Target, large ribosomal subunit protein uL29 from Thioalkalivibrio sulfidiphilus: MKASELREKNNEELKKELLELLREQFGLRMQRGAGQLARPDRFSKIRKDIARIKTVMNERSVAGE

Starting antibody Fv, with VH and VL each numbered sequentially: VH: EVQLVESGGDLVKPGGSLKLSCAASGFNIEFLHMSWVRQTPDKRLEWVATIIELGGDTYYPDTVKGRFTISRDNAKNTLYLQMSSLKSEDTAMYYCTRSLDEEGYDGFYFEYWGQGTSVTVSS VL: NIMMTQSPSSLAVSAGEKVTMNCKSSQSLYDILYGKYELAWYQQKPGQSPKLLIYWASTRHSGVPDRFTGSGSGTDFTLTISSVQTEDLAVYYCHQDFVGSALTFGGGTKLEIK

Folding the sequences together gives this model.
């Protein structure tokens, strides 16, 4: 998801999406730890989306919102 | 600058309860994984509890599961550990920790530690 | 749970000497999702809280002197201090982050300076 699409969302929507991604990210790490099939491509996409959401939220915090 | 200040450690009897606090400053506690790690009198380190950033999913080792609850108050920027059914083996220095803030990393390398608060469980 | 075993339990060296200490895990710590070994080293000086030195087996945390080097792979990991300083007197702990819901530490290596 592009940063421009994320900027159309309010902070409550961004937090909800961030939470869902964090849970999936952690779940994939737990599956790897249990010896299950790793999903490196999905994991990488999740990391990138998390970073984009955090960037948008930080920009708003700096701007006083 | 990042600071973590624990409080609430005390002498309690077996079966008792205690609530530890950790006041955080220099960062927003909501957006990082936070943990409690304890050091027993023989100097061993033991992980005690973790709360995941944002949503508050929690994890515990079997030794404390069902007896300890980690939580946070985002408005006060404070982490808590509620302990119940305390045992002598829970005697330790309890440290509040913040996970490494590395872009895209979701693990639990303990980057910052408070000075600790001492809990003694003794009859 | 992953067992972490450190050796030796203690050692004493003179300032300026090279020190090597070992950490062994009961299973591989290679995290294919990050391409890294999920192992950290902590330093605890007397009367102080632990301090993160190394993460991902070989990455120095910010502000850690170059004399501290983490290495190893699979299940065998090493912390090396190339020229020990008097302020390096501490207990050193290894820690695995491979199973995030079952974090474990080694028993520590106590370093004394003669």
């Amino acid at each position: 998801m592009k940063a421009s699409e994320l900027r159309e969302k309010n902070n409550e929507e961004l937090k909800k999406e961030l939470l869902e991604l964090l849970r999936e990210q952690f779940g994939l790490r737990m599956q790897r730890g249990a010896g299950q099939l790793a999903r490196p491509d999905r994991f990488s996409k999740i990391r990138k989306d998390i970073a984009r959401i955090k960037t948008v939220m930080n920009e708003r915090s700096v701007a006083g919102e | 600058e990042v600071q973590l200040v624990e409080s609430g450690g005390d002498l309690v009897k077996p079966g008792g309860s205690l609530k530890l606090s950790c006041a955080a400053s220099g960062f927003n506690i909501e957006f990082l994984h936070m943990s409690w790690v304890r050091q027993t009198p023989d100097k061993r380190l033991e992980w005690v509890a973790t709360i995941i950033e944002l949503g508050g999913d929690t994890y515990y080792p079997d030794t404390v599961k069902g007896r300890f609850t980690i939580s946070r108050d985002n408005a006060k920027n404070t982490l808590y550990l509620q302990m119940s059914s305390l045992k002598s083996e829970d005697t330790a220095m309890y440290y509040c920790t913040r996970s490494l803030d590395e872009e895209g990393y979701d693990g639990f390398y303990f980057e910052y530690w408070g000075q600790g608060t001492s809990v003694t469980v003794s009859s | 749970n992953i067992m972490m075993t450190q050796s030796p339990s203690s050692l004493a060296v003179s300032a300026g000497e090279k020190v090597t200490m070992n950490c062994k895990s009961s299973q591989s710590l290679y995290d294919i999702l990050y391409g890294k070994y999920e192992l950290a080293w902590y330093q605890q000086k007397p009367g102080q809280s632990p301090k993160l030195l190394i993460y991902w087996a070989s990455t120095r945390h910010s502000g850690v002197p170059d004399r501290f080097t983490g290495s190893g792979s699979g299940t065998d990991f090493t912390l090396t201090i190339s020229s020990v300083q008097t302020e390096d007197l501490a207990v050193y702990y290894c820690h695995q982050d491979f199973v995030g819901s079952a974090l474990t530490f080694g028993g520590g290596t106590k370093l004394e300076i003669k």

All structures and binding effects described here were computed, and none was measured.

## Trial 1: VL Asp97Ala

VL Asp97Ala, when placed in the starting design, left predicted binding about where it was. In CDR-L3, VL Asp97 had formed a salt bridge and a backbone hydrogen bond with target Arg29, which the small, uncharged alanine only grazed. VL Phe98 also lost its backbone hydrogen bond to target Arg32, and VL Ser101 left target Met30.

New contacts may have made up the difference: VH Phe31 met target Leu18, VH Gly104 made a backbone hydrogen bond to target Gln25, and VL Val99 rested against target Phe26. The starting design remained the running best.

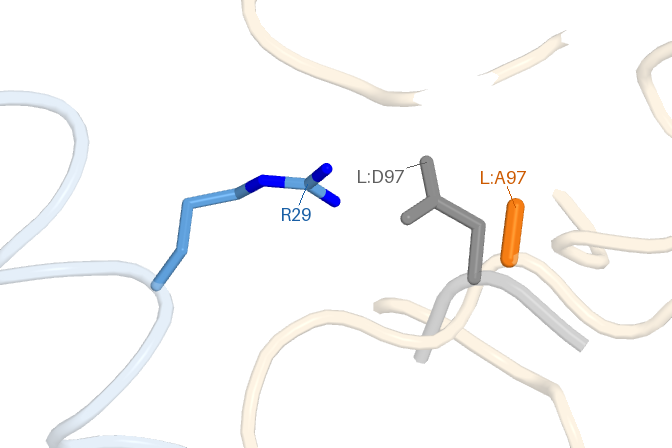
VL Asp97Ala beside target Arg29, with the old side chain in gray, the new one in orange and target residues in blue. Only one of the repeated predictions is pictured each time, with dashes for its possible hydrogen bonds; some don't hold up in repeat predictions, and the text doesn't count them.

## Trial 2: VL Glu38Leu

What VL Glu38Leu did to predicted binding was leave it essentially as it was. The CDR-L1 glutamate had paired with target Arg29, and leucine hardly reached that residue. VH Asp106 and VL Asp31 lost their salt bridges to the same arginine, while VH Asp106 gained a hydrogen bond to target Gln25 and VL Phe98 settled against target Met30.

The design seemed to have more acids around target Arg29 than it needed. The edit was not kept.

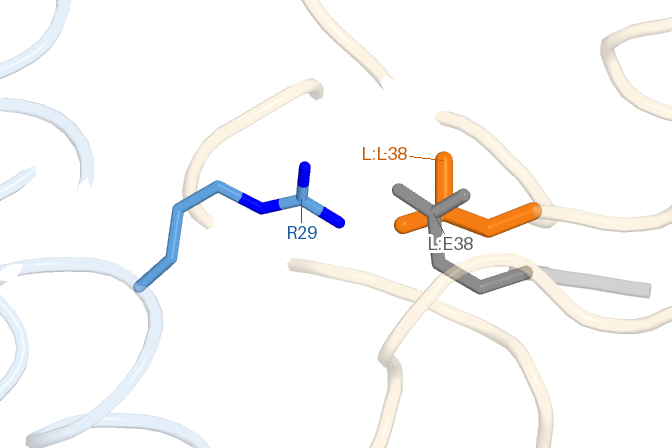
VL Glu38Leu beside target Arg29.

## Trial 3: VL Phe98Trp

On the matter of VL Phe98Trp, modelled binding was largely unaffected. In CDR-L3, phenylalanine had lain against target Arg32 and Gly33, with a backbone hydrogen bond to the arginine. Tryptophan did the same. The larger ring was accommodated but found no new partner, which probably explained the tie, and the phenylalanine stayed.

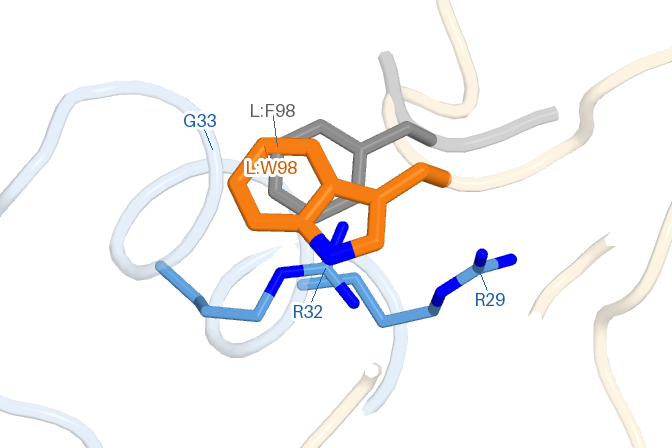
VL Phe98Trp with target Arg29, Arg32 and Gly33.

## Trial 4: VH Asp106Ile

VH Asp106Ile, within CDR-H3, had a roughly neutral influence on predicted binding. The aspartate had sat against target Gln25 and Arg29 and formed a salt bridge with the latter. Isoleucine gave up the charge pair but still touched both residues, and it reached target Phe26 as well. VL Tyr34 lost contact with target Arg29.

Nonpolar contact with the aromatic ring may have offset these losses. The running best was unchanged.

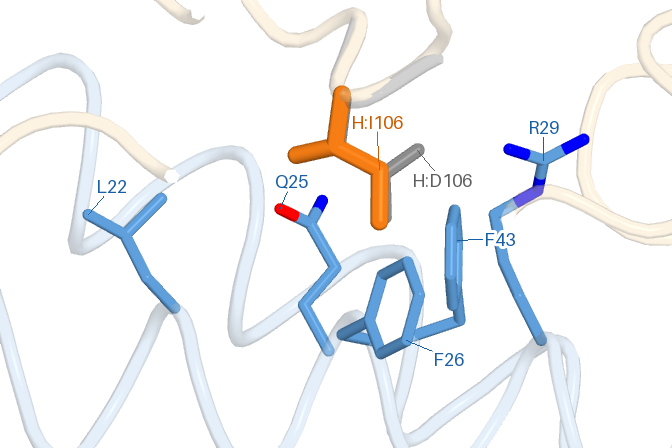
VH Asp106Ile among target Leu22, Gln25, Phe26, Arg29 and Phe43.

## Trial 5: VH Tyr105His, VH Asp106Glu, VL Asp31Glu and VL Glu38Leu

From what the model said, VH Tyr105His, VH Asp106Glu, VL Asp31Glu and VL Glu38Leu together likely diminished binding. In CDR-H3, VH Tyr105 had brushed target Arg29, and histidine made no lasting contact. The longer VH Glu106 moved its salt bridge from target Arg29 to Arg47, though it stayed against target Gln25 and made a backbone hydrogen bond to Arg29.

In CDR-L1, VL Asp31 had bridged to both target Arg29 and Arg32, whereas glutamate kept only the salt bridge to Arg32. VL Leu38 again gave up the pairing with target Arg29. Elsewhere, VL Phe98 came away from target Arg32 and VL Ser101 from target Met30.

Trial 2 had tolerated the loss of the same salt bridges to target Arg29, so the loosening of CDR-L3 may have mattered more. No single edit could be blamed, and the set was dropped.

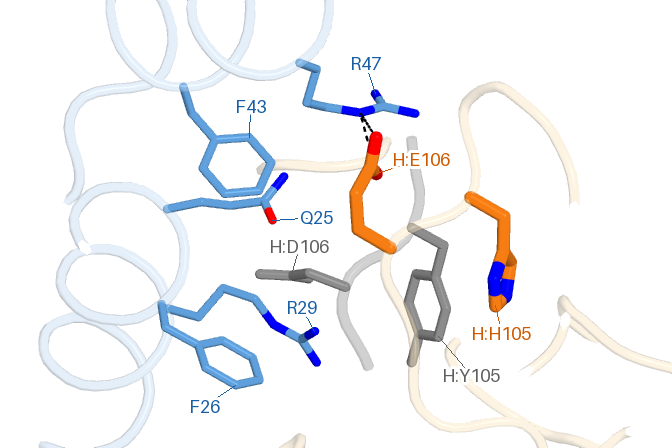
VH Asp106Glu and VH Tyr105His with target Gln25, Phe26, Arg29, Phe43 and Arg47.

## Trial 6: VH Glu53Asp

VH Glu53Asp, when placed in the running best, shifted predicted binding unfavorably. The CDR-H2 glutamate had lain against target Leu22 while forming a salt bridge with target Lys54. With aspartate, the model could not place the binder reliably, so the new contacts were unknown.

Aspartate has the same charge but is one methylene shorter, and it may have been unable to serve both partners. That explanation remained tentative, and the glutamate was retained.

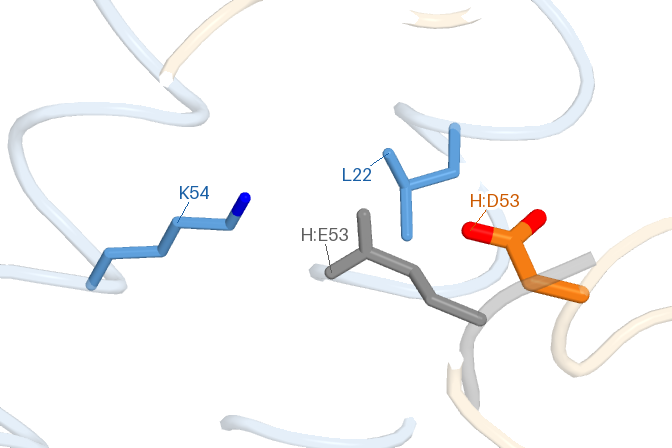
VH Glu53Asp with target Leu22 and Lys54.

## Trial 7: VH Asp106Thr

What VH Asp106Thr did to computed binding was leave it much the same. Threonine lost the aspartate's contact and salt bridge with target Arg29, but stayed against target Gln25 and formed a hydrogen bond with it. A small polar side chain suits a glutamine neighbor, and as with isoleucine, the negative charge appeared dispensable here. The edit was not carried forward.

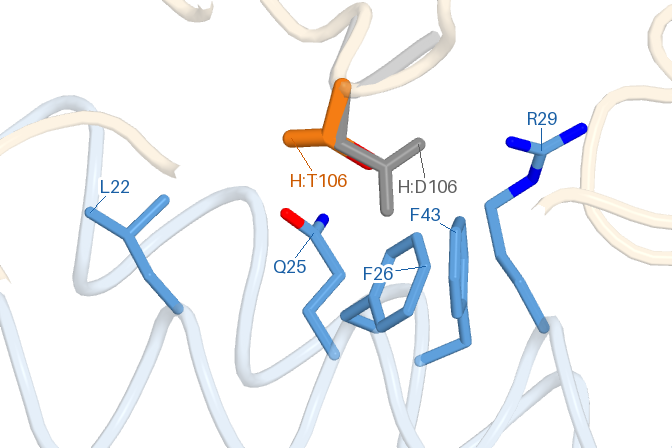
VH Asp106Thr among target Leu22, Gln25, Phe26, Arg29 and Phe43.

## Trial 8: VL Leu33Pro

On the matter of VL Leu33Pro, predicted binding suffered. The CDR-L1 leucine had nestled among target Arg29, Arg32, Pro40 and Phe43. Proline kept target Pro40 and Phe43 and picked up Leu37, but lost both arginines. Across the interface, VH Leu54 came off target Leu19 and Leu22, while VH Phe31 gained target Lys15.

Proline restricts the backbone, and these distant changes suggested that it had shifted how the whole Fv sat, at the cost of nonpolar contact in CDR-H2. The leucine stayed.

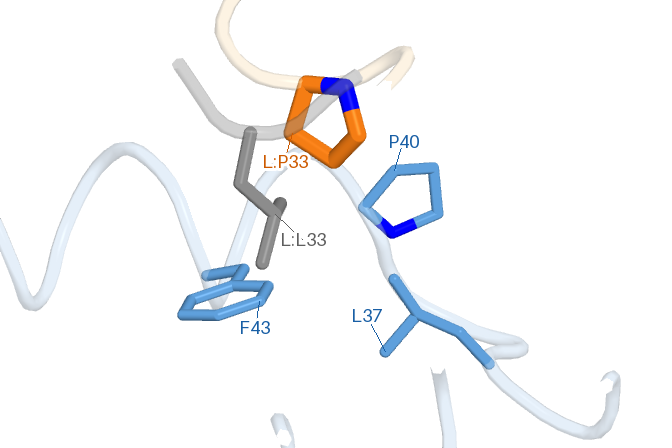
VL Leu33Pro with target Leu37, Pro40 and Phe43, the old binder superimposed on the new pose.

## Trial 9: VL Gly100Pro

VL Gly100Pro, within CDR-L3, favored binding in the prediction. Glycine, with no side chain, had made only glancing contact with target Met30. Proline pressed against target Phe26, Arg29 and Met30.

These residues lie on one face of a helix, where an aromatic ring, a methionine and the aliphatic stem of an arginine offer a good surface for a compact nonpolar ring. Proline probably filled unused space and may also have steadied the loop. This design became the running best.

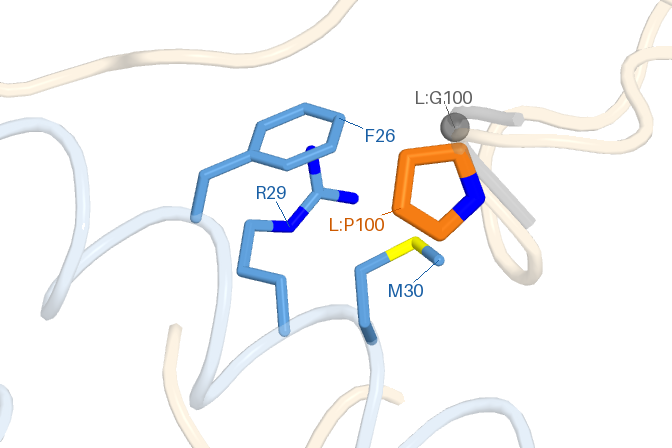
VL Gly100Pro with target Phe26, Arg29 and Met30.

## Trial 10: VH Ile52Leu, VH Gly55Ser, VL His61Tyr and VL Ser101Ile

From what the model said, VH Ile52Leu, VH Gly55Ser, VL His61Tyr and VL Ser101Ile together likely enhanced binding. In CDR-H2, VH Leu52 touched target Phe26 just as isoleucine had. VH Ser55 rested against target Arg23, where glycine had only skimmed target Leu19 and Arg23. VL position 61, in CDR-L2, had no persistent target contact before or after.

In CDR-L3, VL Ser101 had touched target Met30, and isoleucine covered both Met30 and Phe26. More nonpolar cover on that patch was a plausible source of the gain, but no edit was tested alone. All four were carried into the new running best.

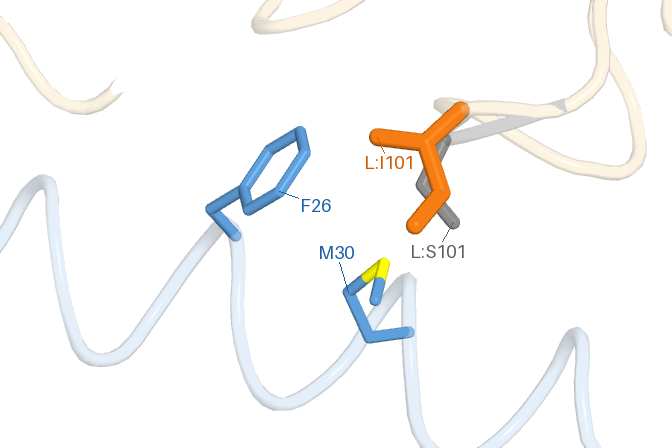
VL Ser101Ile with target Phe26 and Met30.

## Trial 11: VH Ser55Met

VH Ser55Met, when placed in the running best, left modelled binding about where it was. Serine had touched only target Arg23, and the longer, nonpolar methionine extended along the helix to target Leu19 and Leu22 too. However, nearby VH Asp57 lost its salt bridge to target Arg23. The gain and the loss may have cancelled, and the serine was retained.

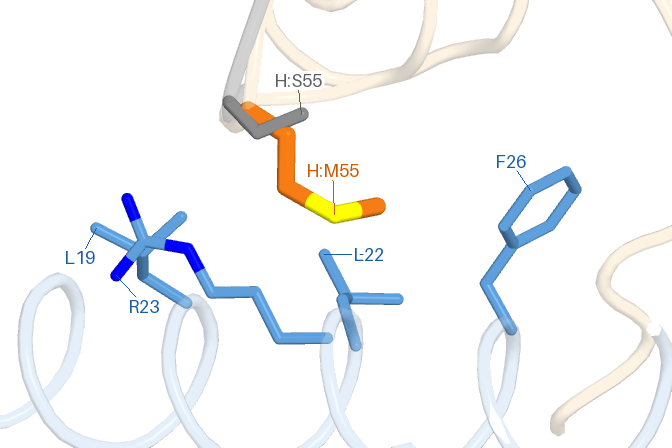
VH Ser55Met with target Leu19, Leu22, Arg23 and Phe26.

## Trial 12: VL Asp97Thr

What VL Asp97Thr did to predicted binding was leave it nearly unchanged. Threonine preserved the backbone hydrogen bond to target Arg29 but could not form the salt bridge. VH Glu103 gained a backbone hydrogen bond to target Arg47 and VL Leu33 reached target Leu28, while VH Ser55 left target Arg23 and VL Pro100 left target Arg29.

Together with the alanine in trial 1, this suggested that the interface could adjust to losing the charge at VL position 97. The edit was not kept.

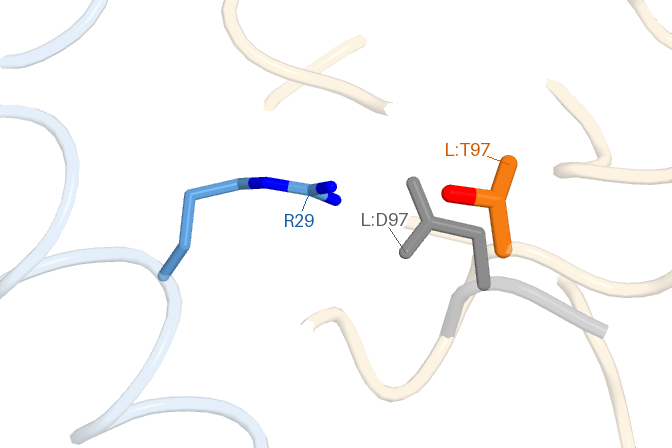
VL Asp97Thr beside target Arg29.

## Trial 13: VH Asp57Glu

On the matter of VH Asp57Glu, computed binding was little affected. The CDR-H2 aspartate had formed a salt bridge with target Arg23. Despite its matching charge, the longer glutamate scarcely met that arginine, and VH Ser55 lost touch with it too. Target Arg23 therefore seemed to contribute little, and the running best stood.

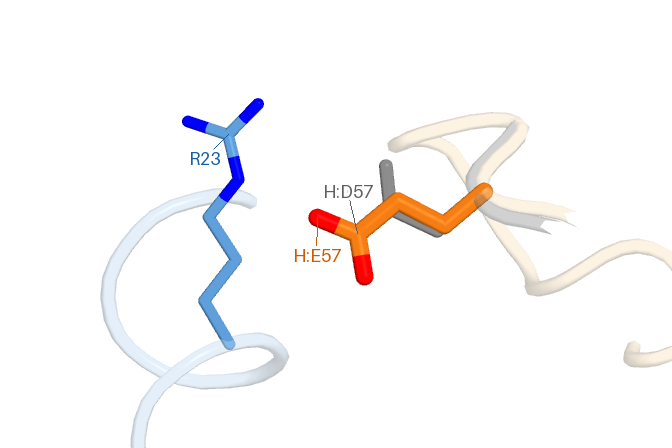
VH Asp57Glu beside target Arg23.

## Trial 14: VL Leu33Asp

VL Leu33Asp, within CDR-L1, had an approximately neutral influence on predicted binding. Of the leucine's partners, aspartate kept target Arg32 and Phe43 and lost Arg29 and Pro40, while adding a salt bridge to Arg32. VH Asp106 exchanged its close contact and salt bridge with target Arg29 for a backbone hydrogen bond.

The new charge pair may have paid for the lost nonpolar contact. Unlike proline, aspartate held on to target Arg32 and left the VH Leu54 contacts intact. The leucine remained in the running best.

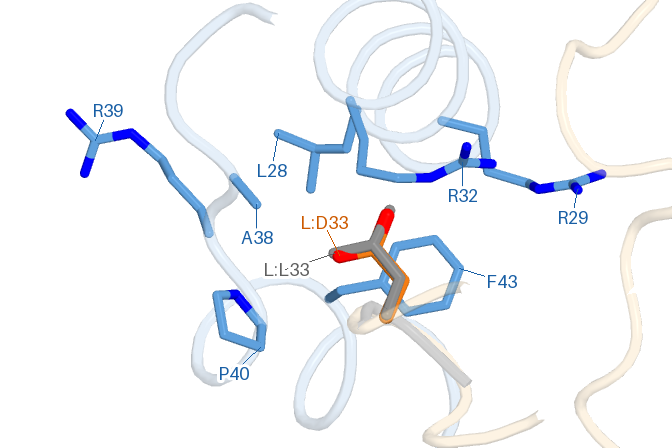
VL Leu33Asp among target Leu28, Arg29, Arg32, Ala38, Arg39, Pro40 and Phe43.

## Trial 15: VH Asp106Val

From what the model said, VH Asp106Val likely enhanced binding. The aspartate had lain against target Gln25 and Arg29, with a salt bridge to the arginine. Valine instead met target Leu22 and made a backbone hydrogen bond to target Gln25.

The surroundings changed as well. VH Asp101 gained a salt bridge to target Lys54, VH Phe31 reached target Lys15, and the backbone hydrogen bond to target Arg47 passed from VH Gly104 to VH Glu103. VH Ser55 and VH Asp57 both let go of target Arg23.

A small nonpolar side chain may have let CDR-H3 settle toward target Leu22 and Lys54. Removing the charge was unlikely to be the whole reason, since isoleucine and threonine had only tied. Those were tried in the starting design, however, so valine's shape could not be separated from the effect of the intervening edits. The edit was kept.

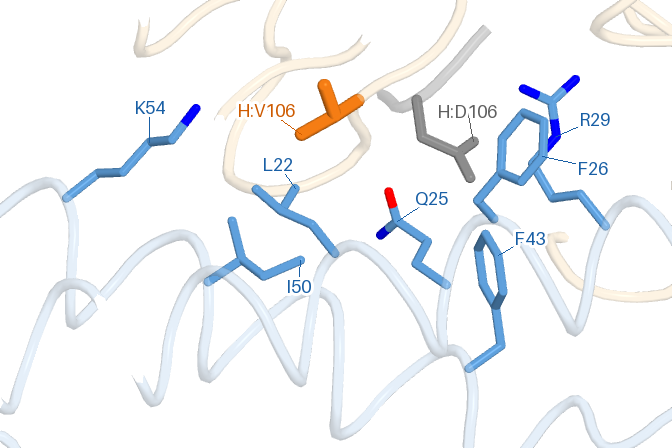
VH Asp106Val among target Leu22, Gln25, Phe26, Arg29, Phe43, Ile50 and Lys54.

## The overall best design

The design from trial 15 was the overall best: VH: EVQLVESGGDLVKPGGSLKLSCAASGFNIEFLHMSWVRQTPDKRLEWVATILELSGDTYYPDTVKGRFTISRDNAKNTLYLQMSSLKSEDTAMYYCTRSLDEEGYVGFYFEYWGQGTSVTVSS VL: NIMMTQSPSSLAVSAGEKVTMNCKSSQSLYDILYGKYELAWYQQKPGQSPKLLIYWASTRYSGVPDRFTGSGSGTDFTLTISSVQTEDLAVYYCHQDFVPIALTFGGGTKLEIK

It carried VH Ile52Leu, Gly55Ser and Asp106Val, along with VL His61Tyr, Gly100Pro and Ser101Ile. Its predicted binding was far better than that of the starting design, and the model was confident in its interface.

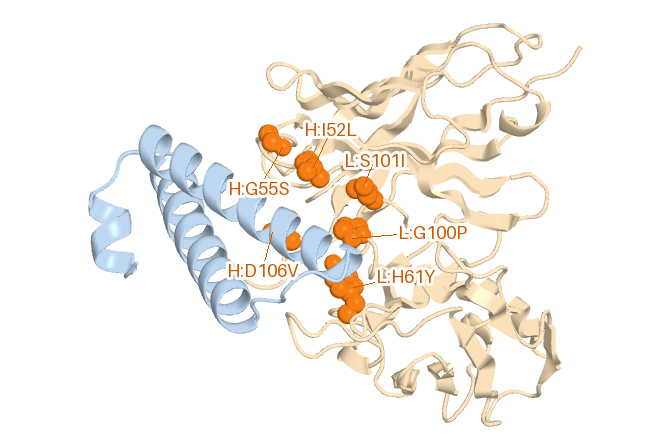
The whole final complex, with the target in pale blue, the binder in pale orange and the side chains that differ from the start as orange spheres.

## What this target wants from a binder

The predictions favored nonpolar cover along the target helix running from Lys15 to Met30. Target Phe26 was central, met by VH Leu52, Tyr59 and Phe108 and by VL Pro100 and Ile101, the last two also covering target Met30. VH Phe31, Leu54 and Val106 shared the stretch around target Leu18 and Leu22. The gains traceable to single edits came from compact nonpolar residues, proline at VL 100 and valine at VH 106. On another patch, VL Leu33 and Tyr34 and VH Tyr105 gathered around target Phe43.

Acidic side chains complemented the target's basic residues: VH Glu30 paired with Lys15, VH Glu53 and Asp101 with Lys54, VL Asp31 with Arg32, and VL Asp97 with Arg29. The predictions favored the reach of glutamate at VH 53, whereas individual salt bridges to target Arg29 and Arg23 were expendable. Extra bulk at VL 98 or VH 55 brought no clear benefit.

The changes to avoid, by these predictions, were proline at VL 33, the combined CDR-H3 and CDR-L1 edits of trial 5 and, with less structural certainty, aspartate at VH 53.